# Swapping antibody side chains against a YCII-related domain

The target was a bacterial YCII-related domain-containing protein.

Target sequence: MNEYALIMRHEDGTKIASPEQMQIWMKQTMDWIGSIAAQNKFVSGTGLPFDDALVVHSNNMVTNGPFGEIKETIGGFVIVKAESAHEAAEFAKGCPVLQGEGNTMEVRRIAKNDGTHQKFKRPL

Starting antibody Fv, numbered sequentially along each chain: VH: EVQLVQSGAEVKKPGSSVKVSCKASGGTFSRKIYSWVRQAPGQGLEWMGGYLPVSDTANYAQKFQGRVTITADESTSTAYMELSSLRSEDTAVYYCARQNPLRKWLGFPDEDDGEYWGQGTLVTVSS VL: DIQMTQSPSSLSASVGDRVTITCRASQSISSNLNWYQQKPGKAPKLLIYDASSLESGVPSRFSGSGSGTDFTLTISSLQPEDFATYYCQQTYDLPDTFGQGTKLEIK

Structure prediction before any mutation:
């Protein structure tokens, strides 16, 4: 059993929807997460609001965020347990974010800290 | 304040069925997991199954598969556990518990986030 | 099913003692472990979830530690109300199996 990040990429919903529609999407997302949790497969997660976001560059310049093009910006993530990336992707298919055209769920395996080669020192 | 109040004790004959109720008051109902755990006299705790009303999803321990059904009625905020084909070894106290499946979701604070247990229901199976 | 084995089965202690109870899983369960307290005739009460997180309203003298297969519940200074039976429970994979229990008695 591994842990996988399911990364939501979408546009800022506050720019395209009423507050009522935003509440509907939030409830649908919570219900989807709840169904994963009922199987003991939910680990954690959060939304990442698009306001109050910055990008720090390698030259220490700070620009307004979030980073990325419309519909490619990270809007949140969910961490799940799965035996493989394909199983994790099956969970991701249920996310309401995928109802929006061009939106994606990126599936990434979370590194284990087991003392073999999981210590991450960046080359720099 | 969240409370779980279970139905009263029952005496049953072998081969019959029992249906225990668990009424939730306070907090939200449909987005919580309702689990059933039993305890035979002088014994430990045994997880029987759980149910999430909003997705209509039930999971049962293999030992009880085919004999147990966990359901809920949203309109009365009541969860139910029915155990069929009763035997003397089914004599136990049956507990319901409520858990928030979203406890570890950091972007959605929930004021009724704790775990709550009913008072237990004694079911005695004897001839 | 994942088997949970508690140690000891029972112990006697005095008020003010530091008490430890252990729980071993038959396979790695990461940190997916709860600790419960149960008094006679009462429902179980959650003390610790996710191996080390203290449930709201539980006194800080209770603590949990461990990951993988080996877990410990510690009561730093035993109080009269702490004499009870303690259960661990794994929540890594269904069914959510319990340990057999540890009875903590007054010396």
């Amino acid at each position: 059993m591994n842990e996988y990040a399911l990364i939501m990429r979408h546009e800022d919903g506050t720019k395209i929807a009423s507050p009522e529609q935003m509440q509907i999407w939030m409830k649908q997302t919570m219900d989807w997460i709840g169904s994963i949790a009922a199987q003991n497969k939910f680990v954690s997660g959060t939304g990442l609001p698009f306001d109050d976001a910055l990008v720090v560059h390698s030259n220490n310049m700070v620009t307004n965020g979030p980073f990325g093009e419309i519909k490619e910006t990270i809007g949140g993530f969910v961490i799940v347990k799965a035996e493989s990336a394909h199983e994790a992707a099956e969970f991701a298919k249920g996310c309401p974010v995928l109802q929006g055209e061009g939106n994606t769920m990126e599936v990434r395996r979370i590194a284990k800290n087991d003392g073999t080669h999981q210590k991450f020192k960046r080359p720099l | 304040e969240v409370q779980l109040v279970q139905s009263g004790a029952e005496v049953k004959k072998p081969g019959s069925s029992v249906k225990v109720s668990c009424k939730a008051s306070g907090g939200t109902f449909s987005r919580k997991i309702y689990s059933w755990v039993r305890q035979a006299p002088g014994q430990g705790l045994e997880w029987m199954g759980g149910y999430l009303p909003v997705s209509d999803t039930a999971n049962y321990a293999q030992k009880f598969q085919g004999r147990v059904t966990i359901t809920a009625d949203e309109s009365t905020s009541t969860a139910y556990m029915e155990l069929s084909s009763l035997r003397s070894e089914d004599t136990a106290v049956y507990y319901c518990a409520r858990q928030n499946p979203l406890r570890k979701w950091l972007g959605f604070p929930d004021e009724d986030d704790g775990e709550y247990w009913g008072q237990g229901t004694l079911v005695t199976v004897s001839s | 099913d994942i088997q949970m084995t508690q140690s000891p089965s029972s112990l006697s202690a005095s008020v003010g003692d530091r008490v430890t109870i252990t729980c071993r899983a038959s396979q790695s369960i990461s940190s997916n472990l709860n600790w419960y307290q149960q008094k006679p005739g009462k429902a179980p009460k959650l003390l610790i979830y996710d191996a080390s997180s203290l449930e709201s309203g539980v006194p800080s003298r209770f603590s949990g530690s461990g990951s993988g297969t080996d877990f410990t519940l510690t009561i730093s200074s035993l109080q009269p109300e702490d004499f009870a039976t303690y259960y661990c429970q794994q929540t890594y994979d269904l069914p959510d199996t319990f340990g057999q229990g540890t009875k903590l008695e007054i010396k």

All structures and binding outcomes here were predicted by computer, and none was measured.

## Design 1: heavy F108Y

Heavy F108, in CDR-H3, rested against target M30. The F108Y variant was predicted to gain affinity and became the current lead. Tyrosine kept the same contact, so the contacts did not explain the gain. Plausibly, the ring preserved a good fit against methionine while the hydroxyl offered polar interactions nearby.

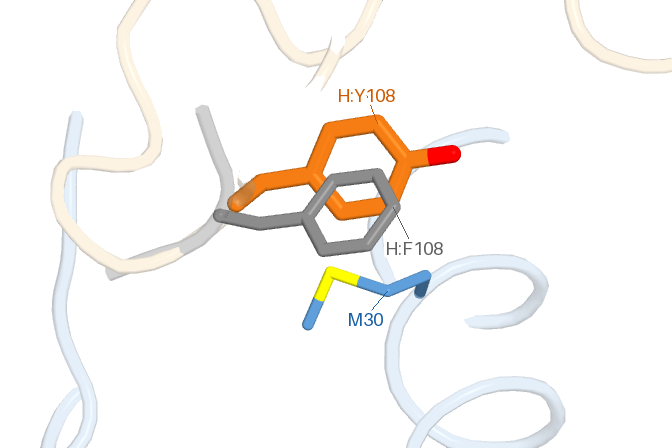
Heavy F108Y beside target M30, with the old side chain gray, the new one orange and the target blue. Dashes in these pictures mark polar contacts in a single prediction; the discussion ignores those that don't recur across predictions.

## Design 2: heavy N59M

Heavy N59, in CDR-H2, hydrogen-bonded to the backbone of target A38. With N59M, predicted binding deteriorated versus the current lead, and the swap was set aside. Methionine lay against target Q39 but gave up the hydrogen bond. In these surroundings, the new packing apparently did not repay that loss.

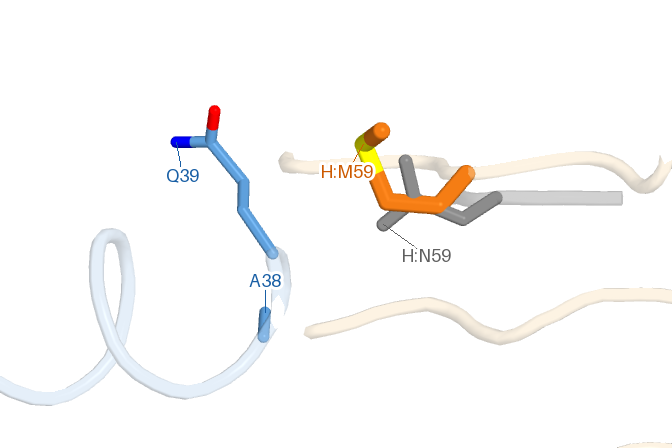
Heavy N59M with target A38 and Q39.

## Design 3: light T91V

Light T91, in CDR-L3, made backbone hydrogen bonds with target N40 and K81. T91V was computed to be an affinity-neutral change, so threonine stayed. Valine retained the bond to K81 but not the one to N40. The two side chains are similar in size and branching, which may explain why either was tolerated.

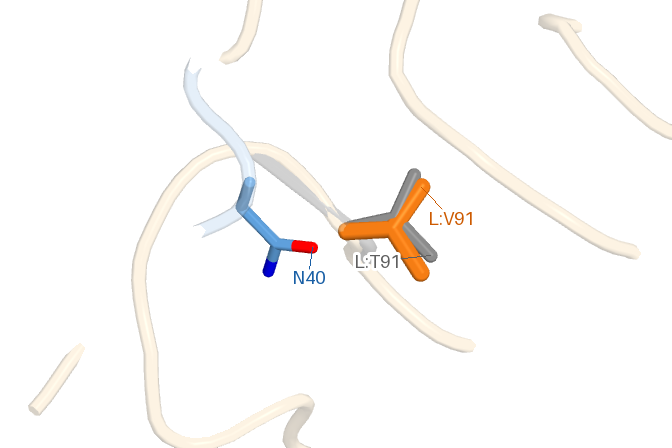
Light T91V with target N40.

## Design 4: light D96N

Light D96, also in CDR-L3, formed a hydrogen bond with target N40. On this prediction, D96N made binding about the same, and the current lead stood. Asparagine still bonded to N40. This suggested that a polar group at the proper distance mattered more than a negative charge.

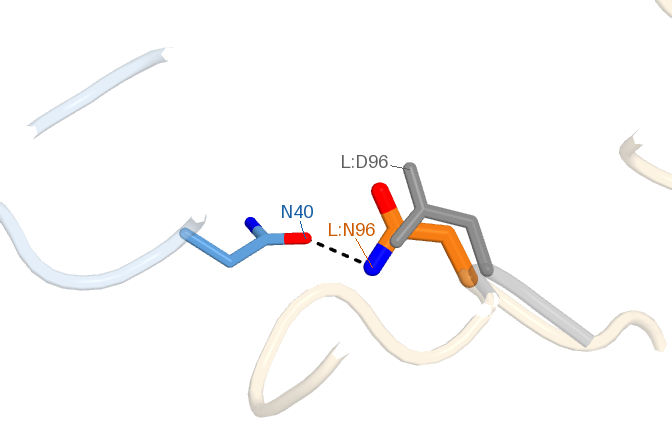
Light D96N with target N40.

## Design 5: heavy N59M and light L94Q

This design paired heavy N59M with light L94Q. Heavy N59 bonded to the backbone of target A38, while light L94, in CDR-L3, leaned on target Q39 and N40. Against the current lead, the pair won on predicted affinity, and both swaps were carried forward.

Light Q94 kept leucine's contacts and added a hydrogen bond to the A38 backbone, while heavy M59 packed against A38 and Q39. The pose shifted: among other changes, heavy T57 met target Q39 and heavy W105 left target I33 and T46. Since N59M alone had been unfavorable, glutamine probably helped by replacing the bond that methionine could not make. L94Q was not tried by itself.

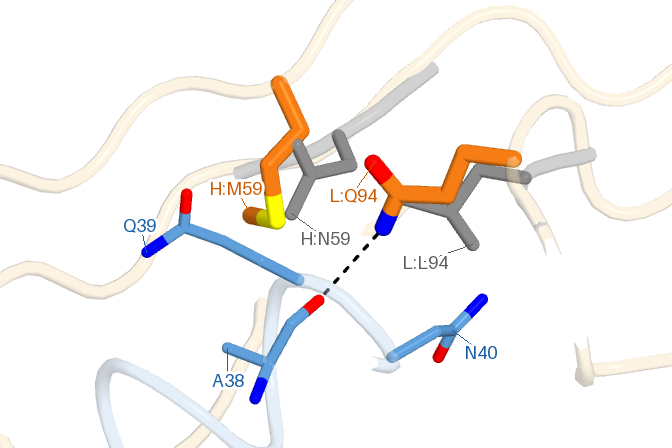
Light L94Q and heavy N59M with target A38, Q39 and N40.

## Design 6: heavy S55G

Heavy S55, in CDR-H2, only grazed target S35. The S55G variant was predicted to lose a great deal of affinity and was dropped. Glycine made no lasting contact, and packing was lost between heavy R31 and target D31 and between heavy L102 and target G34, although other contacts formed. Serine may have helped hold the loop's shape, which a more flexible glycine could loosen.

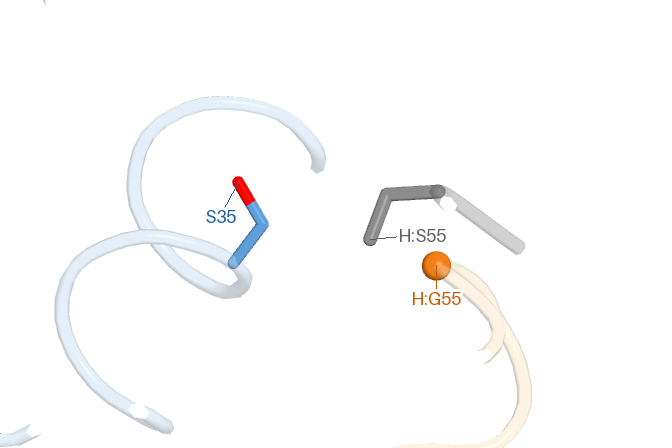
Heavy S55G with target S35.

## Design 7: light D96T

Light D96T replaced the aspartate that hydrogen-bonded to target N40. Modelled binding worsened relative to the current lead, so aspartate remained. Threonine scarcely reached N40, and a new bond from light Q94 to that residue did not make up the difference. Threonine's hydroxyl sits closer to the backbone than aspartate's oxygens do, probably too close to span the gap.

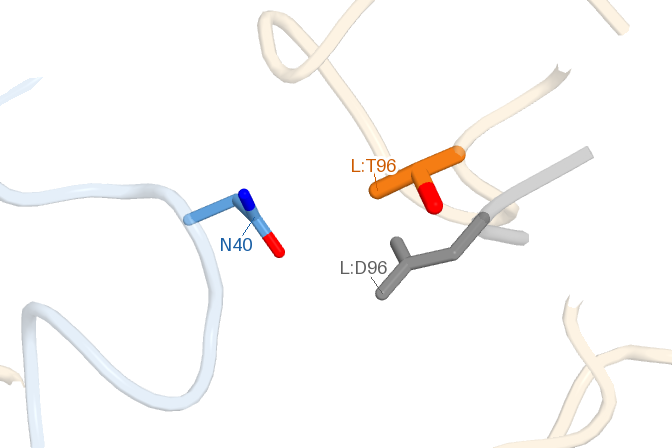
Light D96T with target N40.

## Design 8: light Y92F and light D96S

Light Y92F and D96S were made together in CDR-L3. Y92 lay against target K81 and made a backbone hydrogen bond with it, while D96 bonded to target N40. The pair was an affinity-reducing change in the model and was not kept.

Phenylalanine preserved both interactions with K81. Serine had no stable target contact, and light T91 also lost its bond to N40. The weakened hold on N40 was the likelier cause, although neither swap was tested separately.

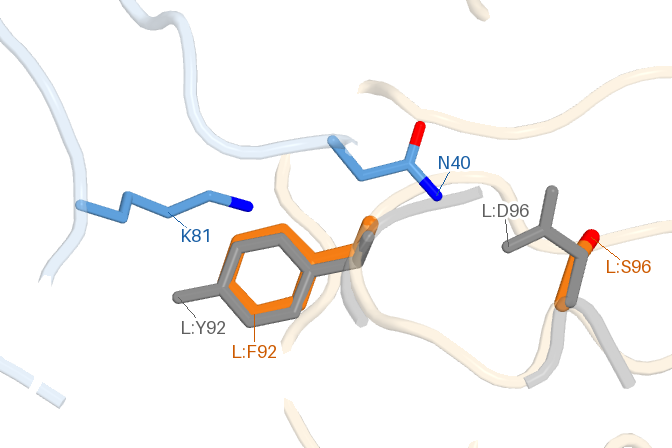
Light Y92F and D96S with target N40 and K81.

## Design 9: heavy I33H and heavy L52Y

Heavy I33, in CDR-H1, touched target A38, and heavy L52, in CDR-H2, touched target S35 and A38. On this prediction, I33H with L52Y made binding much weaker, and neither was adopted.

Histidine still met A38, and tyrosine added target G34 to leucine's contacts. However, the pose moved: CDR-H3 gained contacts, while heavy T57 and M59 lost theirs around target A38 and Q39. Bulkier rings may have fitted poorly against these small helix residues, though the blame could not be divided between the swaps.

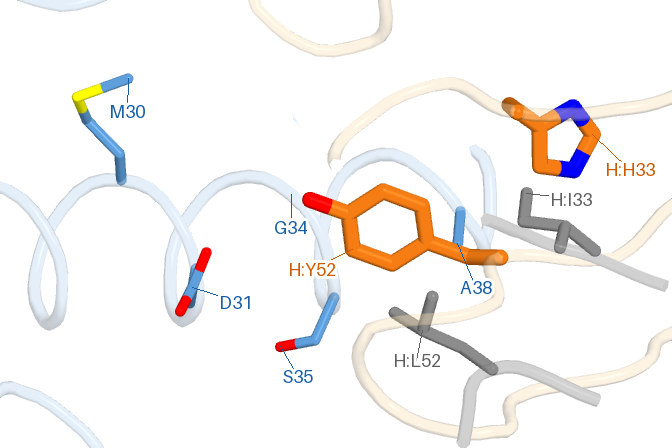
Heavy L52Y and I33H with target M30, D31, G34, S35 and A38.

## Design 10: heavy L52F

Heavy L52F changed only the leucine lying on target S35 and A38. Against the current lead, this variant lost on predicted affinity, so leucine stayed. Phenylalanine settled on target D31, G34 and S35 and no longer touched A38. The pose shifted again, separating heavy L102 from target G34 and heavy W105 from target F42, while other contacts appeared. Both designs with a ring here moved the antibody, suggesting that the space suited a smaller aliphatic side chain.

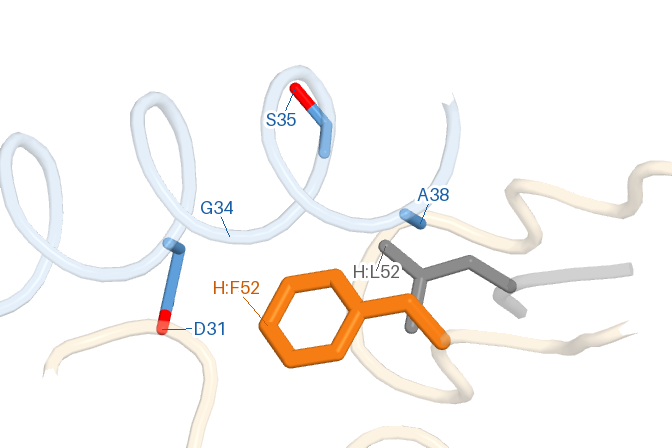
Heavy L52F with target D31, G34, S35 and A38.

## Design 11: heavy R31W

Heavy R31, in CDR-H1, formed a salt bridge with target D31 and packed against both that residue and the like-charged target K27. The R31W variant was predicted to lose affinity sharply and was discarded. Tryptophan merely brushed D31. It removed the possible repulsion from K27, but a rigid, neutral ring apparently could not reproduce arginine's combination of reach, packing and charge pairing.

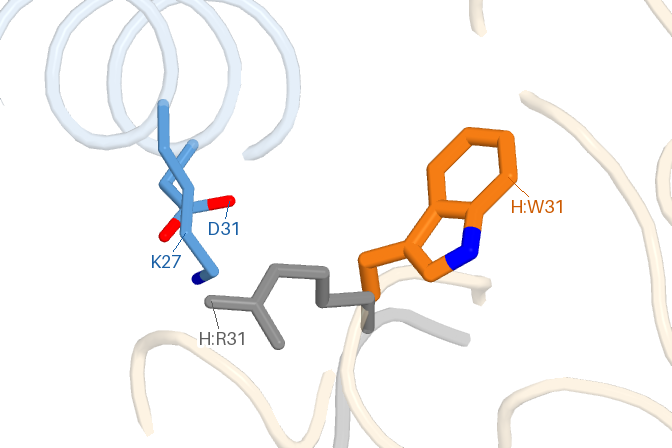
Heavy R31W with target K27 and D31.

## Design 12: light Y92R and light Q94L

Light Y92R was combined with light Q94L, which restored the starting leucine. Y92 held target K81 through packing and a backbone hydrogen bond, while Q94 bonded to the target A38 backbone and touched Q39 and N40. Predicted binding fell far below that of the current lead, and the pair was rejected.

No reliable pose emerged, so the new contacts were unknown. Arginine might have been repelled by K81, and leucine could not supply glutamine's hydrogen bond, but both explanations rested on chemistry alone.

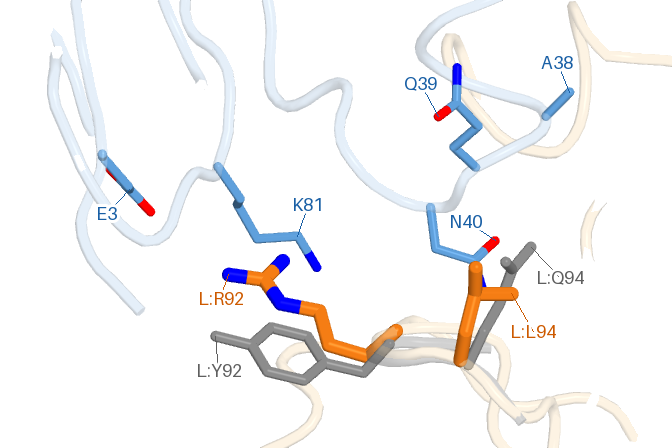
Light Y92R and Q94L laid onto the earlier design's pose, with target E3, A38, Q39, N40 and K81.

## Design 13: heavy P101S

Heavy P101, in CDR-H3, sat against target G34 and A38. P101S was computed to be a strongly affinity-reducing change, so proline was retained. Serine made only glancing contact with target A37 and F42. The pose shifted, with heavy L52 leaving target S35 and heavy L102 leaving target G34. Proline probably provided both a compact nonpolar surface for the helix and a restraint on the loop.

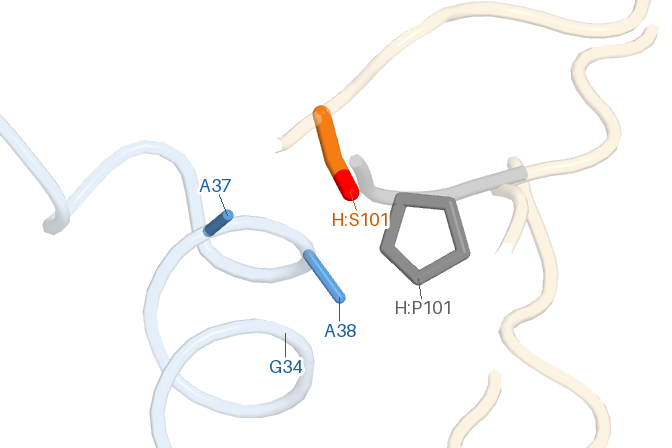
Heavy P101S with target G34, A37 and A38.

## Design 14: heavy R31K

Heavy R31K put lysine in place of the arginine that touched target K27 and paired with target D31. On this prediction, the swap made binding far weaker, and arginine stayed. Lysine kept the salt bridge but lost the packing on both residues, and contacts with target G34 and S35 disappeared elsewhere. Positive charge alone therefore seemed insufficient. Arginine's longer reach and flat guanidinium group may have supplied what both lysine and tryptophan lacked.

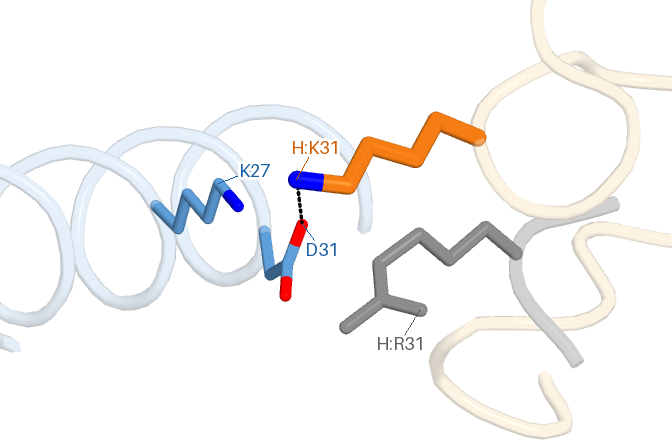
Heavy R31K with target K27 and D31.

## Design 15: heavy S55D

Heavy S55D placed an acid where serine had lightly touched target S35. Against the current lead, the variant lost heavily on predicted affinity and was not carried forward. Aspartate packed against S35, but heavy R31 lost its packing on target D31, and heavy T57 and M59 came away from target Q39. The extra bulk, or a negative charge near D31, may have disturbed the seating of CDR-H2.

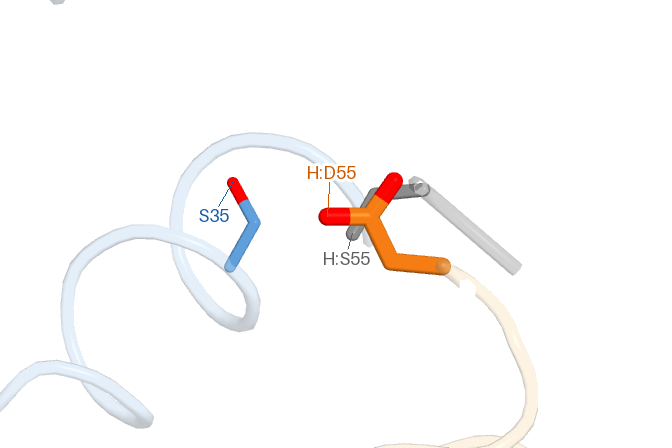
Heavy S55D with target S35.

## Design 16: heavy S55R

Heavy S55R exchanged the same serine beside target S35 for a long, positive side chain. This variant was expected to lose much affinity, leaving the current lead unchanged. Arginine lay against target D31, W32 and S35 with nothing lost elsewhere, so the contacts did not explain the result. Given the outcomes for glycine and aspartate, the position seemed to need serine's small size together with its influence on the loop.

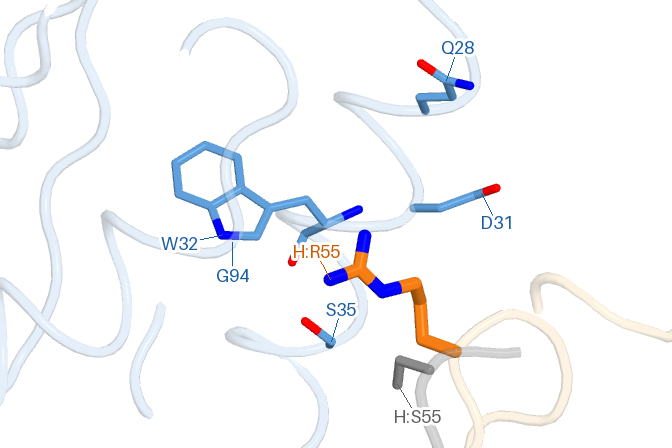
Heavy S55R with target Q28, D31, W32, S35 and G94.

## Design 17: heavy L106K

Heavy L106, in CDR-H3, had no consistent target contact in the current lead. With L106K, predicted binding improved, and the variant became the current lead. Lysine made no consistent contact either, although heavy Y108 regained its packing on target M30. Any benefit was probably indirect: a charged side chain may have suited an exposed position and let the loop settle differently.

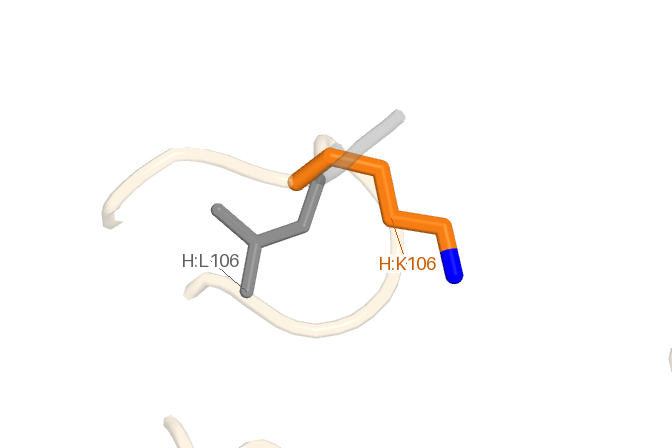
Heavy L106K, with no target residue close enough to be drawn.

## What the predictions favored

The best design overall was design 17, which carried heavy N59M, L106K and F108Y with light L94Q. It was predicted to bind far better than the starting antibody, and its interface was modelled with confidence.

Final sequence: VH: EVQLVQSGAEVKKPGSSVKVSCKASGGTFSRKIYSWVRQAPGQGLEWMGGYLPVSDTAMYAQKFQGRVTITADESTSTAYMELSSLRSEDTAVYYCARQNPLRKWKGYPDEDDGEYWGQGTLVTVSS VL: DIQMTQSPSSLSASVGDRVTITCRASQSISSNLNWYQQKPGKAPKLLIYDASSLESGVPSRFSGSGSGTDFTLTISSLQPEDFATYYCQQTYDQPDTFGQGTKLEIK

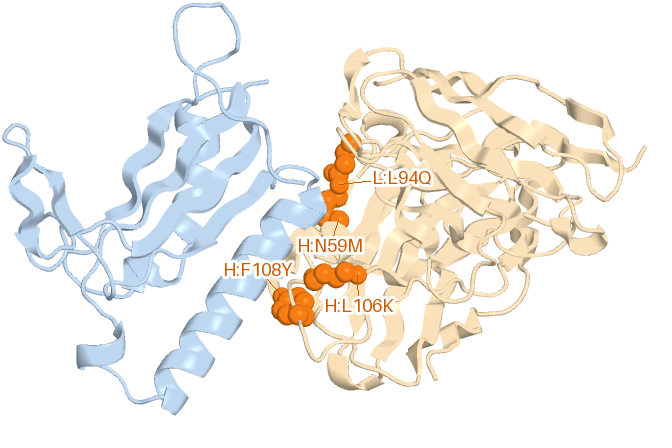
The whole final complex, with the target pale blue, the antibody pale orange and side chains that differ from the start as orange spheres.

Along the target helix from K27 to Q39, the predictions favored compact nonpolar side chains, with heavy I33, L52, P101 and L102 covering the patch around target G34, S35 and A38. At one end, they preferred arginine at heavy 31 for target D31, and tyrosine at heavy 108, which in the final model hydrogen-bonded to D31 and the M30 backbone. At the other, they favored heavy M59 when light Q94 supplied the bond to the target A38 backbone. Heavy W105, never varied, lay against target A37, F42 and V43.

Target N40 was best served by a polar side chain long enough to reach it, either aspartate or asparagine at light 96. Target K81 lay against an aromatic ring at light 92. Positions with little direct contact also counted, with serine preferred at heavy 55 and lysine over leucine at heavy 106.

The predictions argued against rings at heavy 52, shorter side chains at light 96, and replacing heavy R31, S55 or P101. Neither an added contact nor a conserved charge was enough to ensure better predicted binding.